# Side-chain substitutions in a minibinder for a MoaD/ThiS family protein

The target was a bacterial MoaD/ThiS family protein.

Target sequence: MMRLTIKLFGPQAAAAACDTVEVELDDDKATCRDLRLALAQACPAVAQTLDASRFAVNCELVDEDHPVEARDEIALIGMVSGG

Starting binder sequence: SEAEELIGEAKEFVREAKREVKENKKARAFVVEKEQRIELHAEKLERLMREASEGDEEALEELRKLLRKFEELFEEFKRKQRERMEEIERERRQ

Folding the sequences together gives this model.
Amino acid sequence: MMRLTIKLFGPQAAAAACDTVEVELDDDKATCRDLRLALAQACPAVAQTLDASRFAVNCELVDEDHPVEARDEIALIGMVSGG
Amino acid sequence: SEAEELIGEAKEFVREAKREVKENKKARAFVVEKEQRIELHAEKLERLMREASEGDEEALEELRKLLRKFEELFEEFKRKQRERMEEIERERRQ
């Protein structure tokens, strides 16, 4: 099991009443898809906006298949719409 | 430093961009998203600057890499914002 801290911004941080959320993942081949599910469970306040959000891993926006590692710095970037 | 100057410039640009788009929901969402990414980069750049000043050679290399990526992000944001403001101006004249 690895424990990850996810940084929140803007309305998502406000909805959660916190700037960070801790989640636990199985460290065997975890991806951002797995992280999205775990975040929804750990912080229901942001679950409704997760579909419109993308993860940033080490400051880079990434796809759902991107692997997640214990040392990664992770943020949720909300309201990512078509321009 | 170069990183501090760029961070300051980017934050000022965000403030102006938010004023320019306050009546347009889609344009505001774009600017808010970029604001979040800029804030994320600024926090990490500031941490890396502190670590590099303490002699951490890995932090210095990471700082250089991140600064280049941040500069690219900011240039792209400026270009997209200009394009969007041109579209808004055309719509206003109709």

All structures and binding outcomes described here were predicted by computation, and none was measured.

## Alanine 29 to valine

The first variant changed alanine 29 to valine in the binder's second helix, where the alanine grazed target Met79 and Ser81. It underperformed the starting design in silico. Valine found no lasting contact, and binder Leu66 lost target Cys59. The branched side chain may have suited the helix less well.

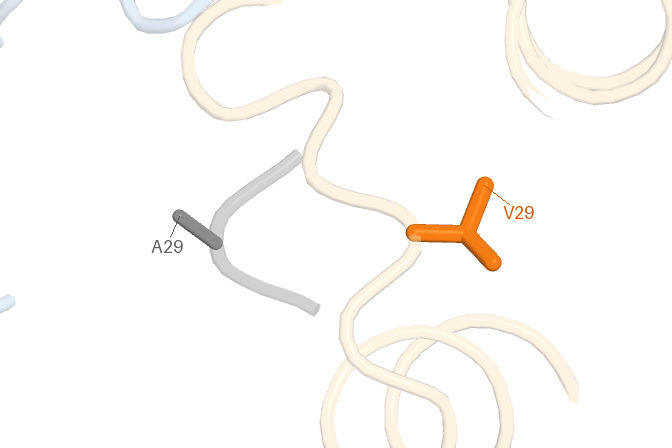
Alanine 29 to valine, with the old binder laid onto the new pose and no target residue near enough to draw; close-ups show old side chains in gray, new ones in orange and target residues in blue. Each close-up shows one of several predicted models, with close polar atoms joined by dashes; the description keeps to bonds found in a majority of the models.

## Glutamine 36 to tyrosine and arginine 37 to alanine

Binder Gln36 lay against target Phe9 and hydrogen-bonded to the Gly78 backbone, while binder Arg37 rested on target Leu61 and Ile77. Changing them to tyrosine and alanine produced a variant that underperformed severely in silico. It could not be placed reliably on the target, leaving its contacts unknown and either substitution potentially responsible.

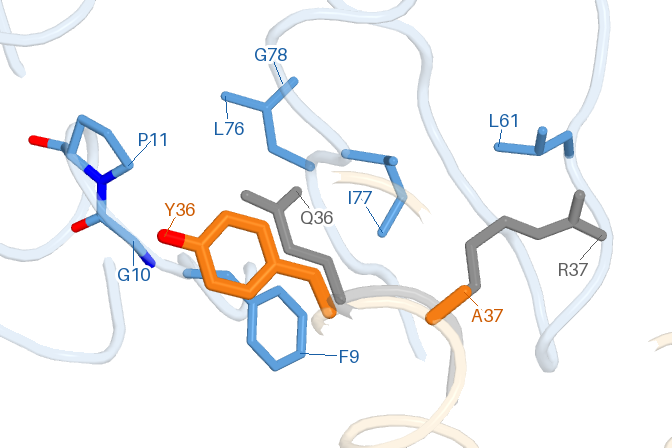
Glutamine 36 to tyrosine and arginine 37 to alanine, laid onto the earlier pose near target Phe9, Leu61, Ile77 and Gly78.

## Lysine 25 to glutamate

Lysine 25, in the binder's second helix, had no persistent target contact. Glutamate there performed about as well as the starting design in silico and was not kept. It only brushed target Ser81, and binder Glu33 lost target Val80. The position was probably too peripheral for its charge to matter.

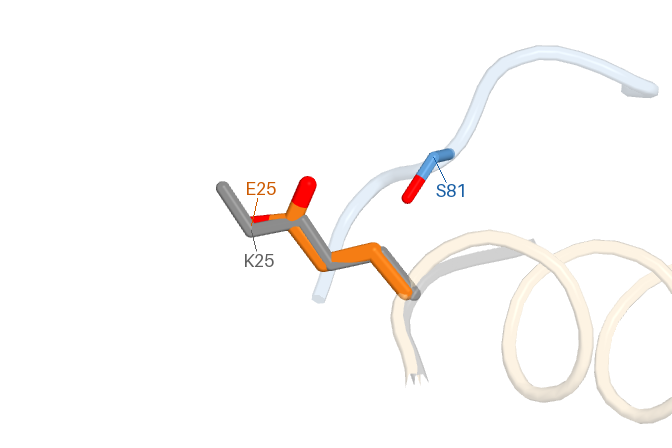
Lysine 25 to glutamate beside target Ser81.

## Lysine 69 to glutamate

From the binder's third helix, Lys69 leaned on target Glu60 and formed a salt bridge with it. With glutamate in its place, the variant underperformed in silico. The contact disappeared, probably because an attractive charge pair had become a repulsive one.

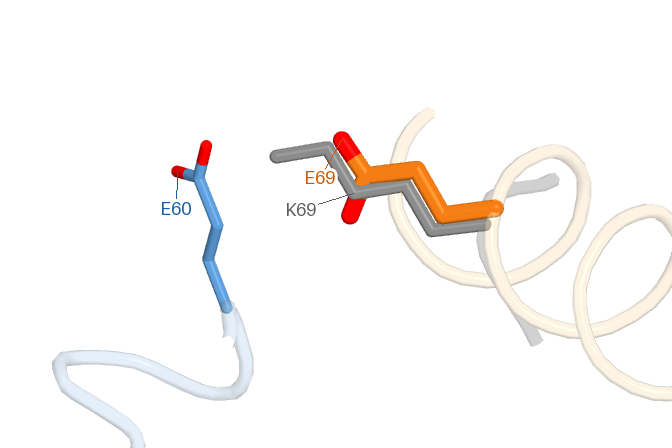
Lysine 69 to glutamate beside target Glu60.

## Valine 32 to tyrosine

Valine 32, in the binder's second helix, made no regular contact with the target. The tyrosine variant outperformed the starting design in silico and became the running best. Its ring reached the target's loop residues Pro11, Gly78, Val80 and Ser81. Binder Glu33 shifted from target Val80 to Met79, and binder Gln36 settled against Gly78. The larger side chain apparently covered surface that valine could not reach.

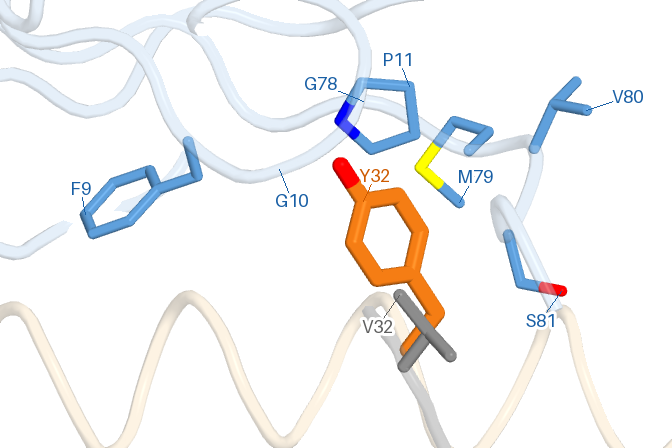
Valine 32 to tyrosine among target Pro11, Gly78, Val80 and Ser81.

## Lysine 69 to arginine

Binder Lys69, still paired with target Glu60, was next changed to arginine. In silico the variant was level with the running best, and it was set aside. Arginine preserved the salt bridge and also lay against Glu60, suggesting that either positive side chain would serve.

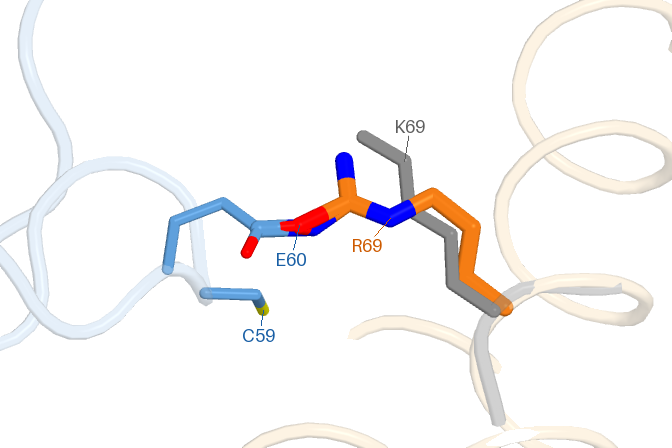
Lysine 69 to arginine near target Cys59 and Glu60.

## Lysine 18 to methionine and lysine 69 to arginine

This variant combined lysine 18 to methionine with lysine 69 to arginine. Binder Lys18, in the first helix, had no lasting target contact, whereas Lys69 bridged to target Glu60. The pair outperformed the running best in silico, and both were carried forward.

Met18 stayed off the target, and Arg69 kept the bridge. Binder Arg28 gained a hydrogen bond to target Ser81, binder Tyr32 exchanged target Pro11 for Met79, and binder Glu33 reached target Ile77. Since arginine alone had changed little, Met18 or the combination may have acted indirectly; contacts at the substituted positions did not explain the gain.

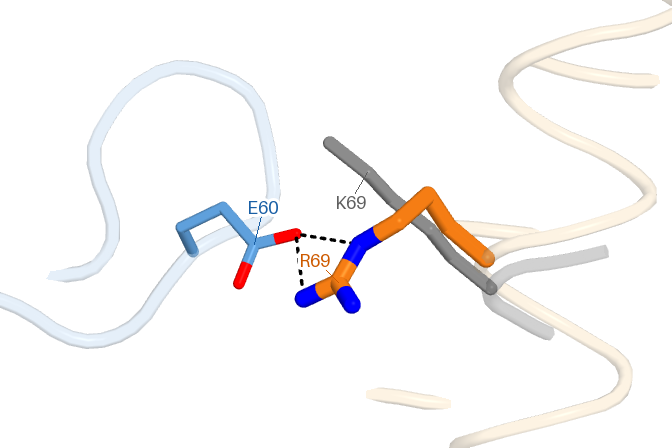
Lysine 69 to arginine, one of the paired substitutions, beside target Glu60.

## Methionine 85 to leucine

Methionine 85, in the binder's third helix, had no stable target contact. Leucine left performance essentially unchanged in silico and was not adopted. It also stayed clear of the target. Binder Arg28 lost its hydrogen bond to target Ser81, which suggested that this bond contributed little.

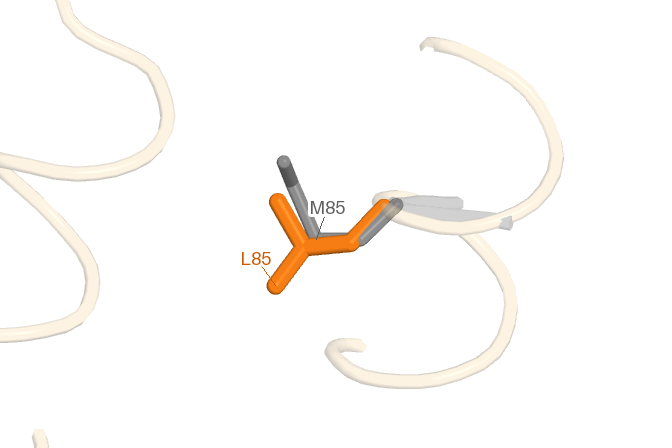
Methionine 85 to leucine, with no target residue close enough to draw.

## Arginine 37 to alanine and arginine 69 to glutamine

Binder Arg37 touched target Leu61, and binder Arg69 paired with target Glu60. Replacing them with alanine and glutamine, respectively, made the variant underperform in silico. Neither new residue held a contact, although binder Glu33 gained a salt bridge to target Arg54. The lost packing, the lost charge pair or both could have caused the decline.

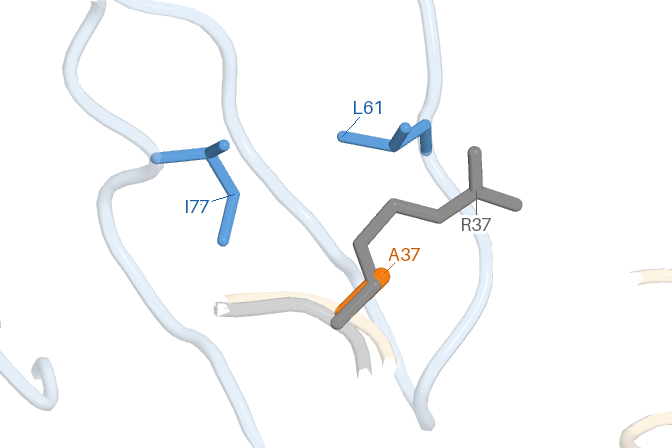
Arginine 37 to alanine, one of the paired substitutions, near target Leu61 and Ile77.

## Lysine 25 to glutamate in a later background

Binder Lys25, still without a steady partner, was again changed to glutamate. The variant roughly matched the running best in silico and was not retained. Glutamate made no lasting contact, consistent with a position outside the interface.

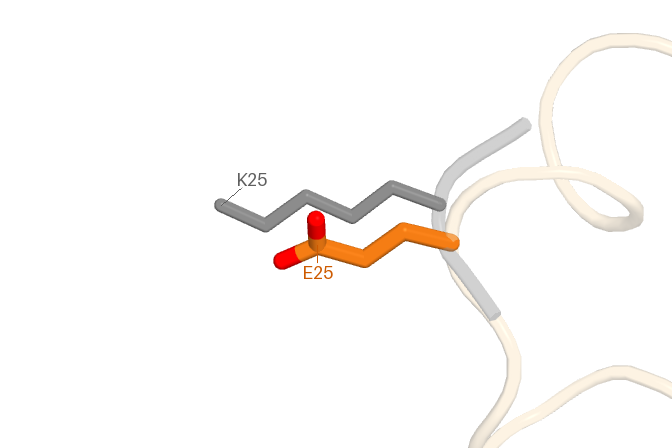
Lysine 25 to glutamate, with no target residue within drawing range.

## Lysine 44 to isoleucine

Lysine 44, in the binder's second helix, lay against target Cys59 and formed a salt bridge with Glu73. The isoleucine variant underperformed in silico. It touched both residues but could not pair with the acid, so nonpolar contact seemed a poor replacement for complementary charge.

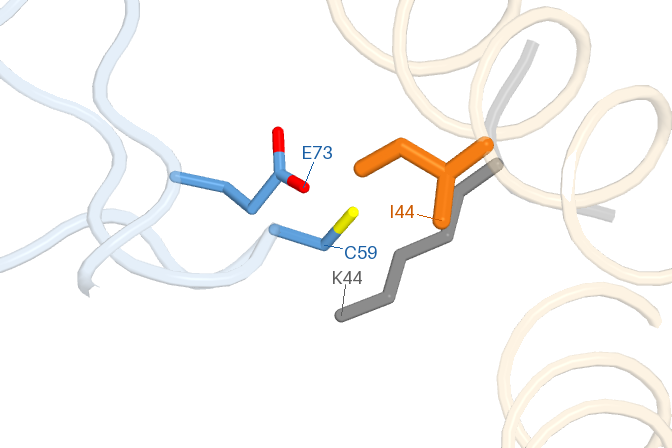
Lysine 44 to isoleucine beside target Cys59 and Glu73.

## Arginine 37 to methionine

Binder Arg37, resting on target Leu61, was changed to methionine. This variant outperformed the running best in silico and took its place. Methionine spread across target Ala56, Cys59, Glu60, Leu61 and Ile77. Binder Glu33 gained a salt bridge to target Arg54, while binder Arg69 drew against target Glu60 and hydrogen-bonded to the Asn58 backbone.

A flexible, uncharged chain probably suited this largely nonpolar patch. The Arg54 bridge had also appeared in the earlier variant with Ala37 and Gln69, so removing Arg37 may have freed Glu33, while methionine supplied packing that alanine lacked.

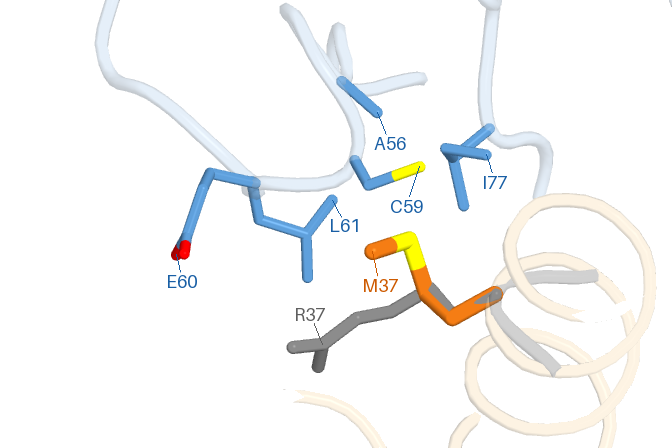
Arginine 37 to methionine against target Ala56, Cys59, Glu60, Leu61 and Ile77.

## Methionine 37 to phenylalanine and leucine 40 to tryptophan

Binder Met37 covered the patch around target Leu61, and binder Leu40, a helical turn away, touched target Phe9 and Ala75. With phenylalanine at 37 and tryptophan at 40, the variant underperformed by a wide margin in silico. Phe37 kept methionine's partners, and Trp40 added target Ala56, Cys59, Glu73 and Ile74. The rings may have crowded the interface despite touching more of it, but their effects were not separated.

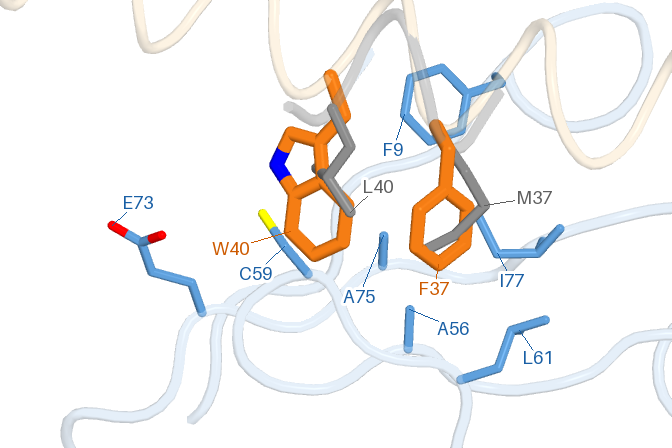
Methionine 37 to phenylalanine and leucine 40 to tryptophan near target Phe9, Ala56, Cys59, Leu61, Ala75 and Ile77.

## Glutamate 33 to aspartate

Binder Glu33 bridged to target Arg54 and lay along Leu61 and Ile77. Shortened to aspartate, it gave a variant that underperformed heavily in silico. Asp33 lost the bridge and merely skimmed target Ile77, Gly78 and Met79. Binder Tyr32 lost target Gly78 and Met79, and binder Met37 lost target Ala56. With charge unchanged, reach was the likely problem.

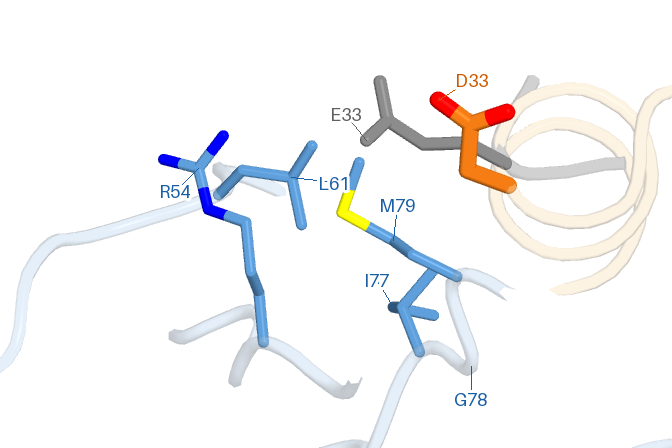
Glutamate 33 to aspartate near target Arg54, Leu61 and Ile77.

## Glutamine 36 to glutamate

Binder Gln36 contacted target Phe9 and Ile77 and hydrogen-bonded to the Gly78 backbone. In silico, its replacement by glutamate underperformed the running best. Those contacts persisted and binder Tyr32 regained target Pro11, but binder Met37 lost target Ala56 and Glu60. Placing a charge among nonpolar neighbors probably cost more than placing a neutral amide there.

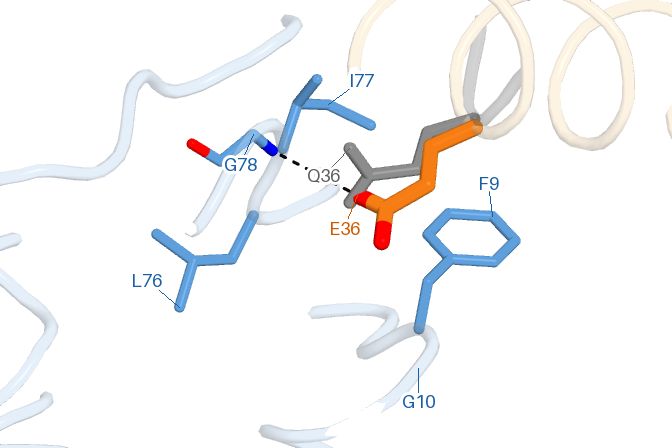
Glutamine 36 to glutamate near target Phe9, Ile77 and Gly78.

## Tyrosine 32 to phenylalanine and leucine 40 to phenylalanine

Binder Tyr32 lay over target Gly78, Met79 and Val80, and binder Leu40 met target Phe9 and Ala75. When both became phenylalanine, the variant underperformed in silico. Phe32 added target Pro11 and Ser81, Phe40 added Ala56, Cys59, Glu73 and Ile74, and binder Lys44 pressed closer to target Glu73. Crowding at 40 would fit the tryptophan result too, although loss of the tyrosine hydroxyl could also have mattered.

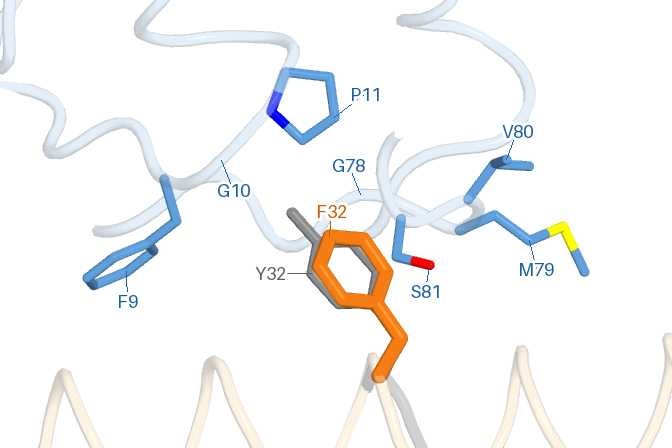
Tyrosine 32 to phenylalanine, one of the paired substitutions, near target Pro11, Gly78, Met79, Val80 and Ser81.

## Arginine 69 to lysine

Binder Arg69 lay against target Glu60, formed a salt bridge with it and hydrogen-bonded to the Asn58 backbone. Returning it to lysine made little difference in silico, and arginine stayed. Lysine kept only the salt bridge, which again appeared to be the interaction that counted.

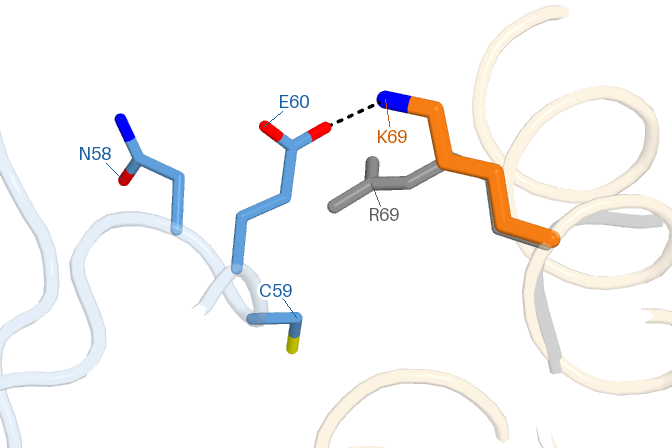
Arginine 69 to lysine near target Asn58, Cys59 and Glu60.

## The design with Met18, Tyr32, Met37 and Arg69

The best design overall carried lysine 18 to methionine, valine 32 to tyrosine, arginine 37 to methionine and lysine 69 to arginine. It far outperformed the starting design in silico, and its interface was predicted with confidence.

Final binder sequence: SEAEELIGEAKEFVREAMREVKENKKARAFVYEKEQMIELHAEKLERLMREASEGDEEALEELRKLLRRFEELFEEFKRKQRERMEEIERERRQ

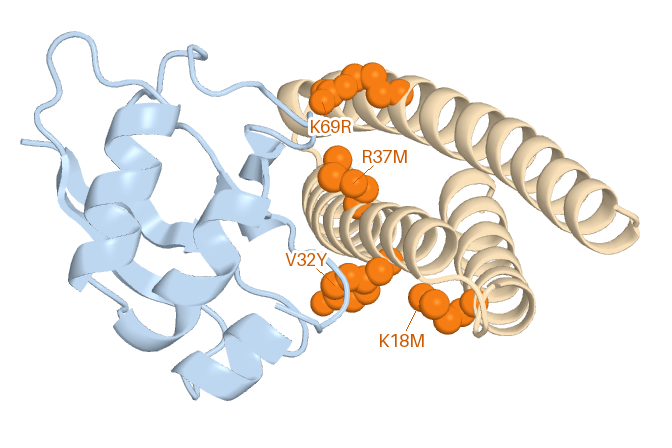
The final complex, with the target in pale blue, the binder in pale orange and side chains differing from the start as orange spheres.

## What the predictions favored

The binder's second helix carried most of the modelled interface. The predictions favored tyrosine at 32 over the target's Gly78 to Val80 loop, neutral glutamine at 36 beside target Phe9, and flexible methionine at 37 on the patch around target Leu61 and Ile77. Leucine remained at 40, facing target Phe9 and Ala75, since both variants with a ring there underperformed, though each contained another substitution.

Around this core, the predictions favored complementary charges with enough reach: glutamate at binder position 33 for target Arg54, lysine at 44 for target Glu73, and lysine or arginine at 69 for target Glu60. Binder Glu43 and Arg47 also paired with target Lys7 and Glu73, respectively, but were never varied. Binder positions 25 and 85 tolerated the changes tried, and the role of Met18 remained unexplained.

The changes to avoid, by these predictions, were shortening Glu33, placing an acid at 36 or 69, trading Lys44 for a nonpolar side chain and putting valine at 29. Additional contacts from bulky rings did not by themselves mean better predicted binding.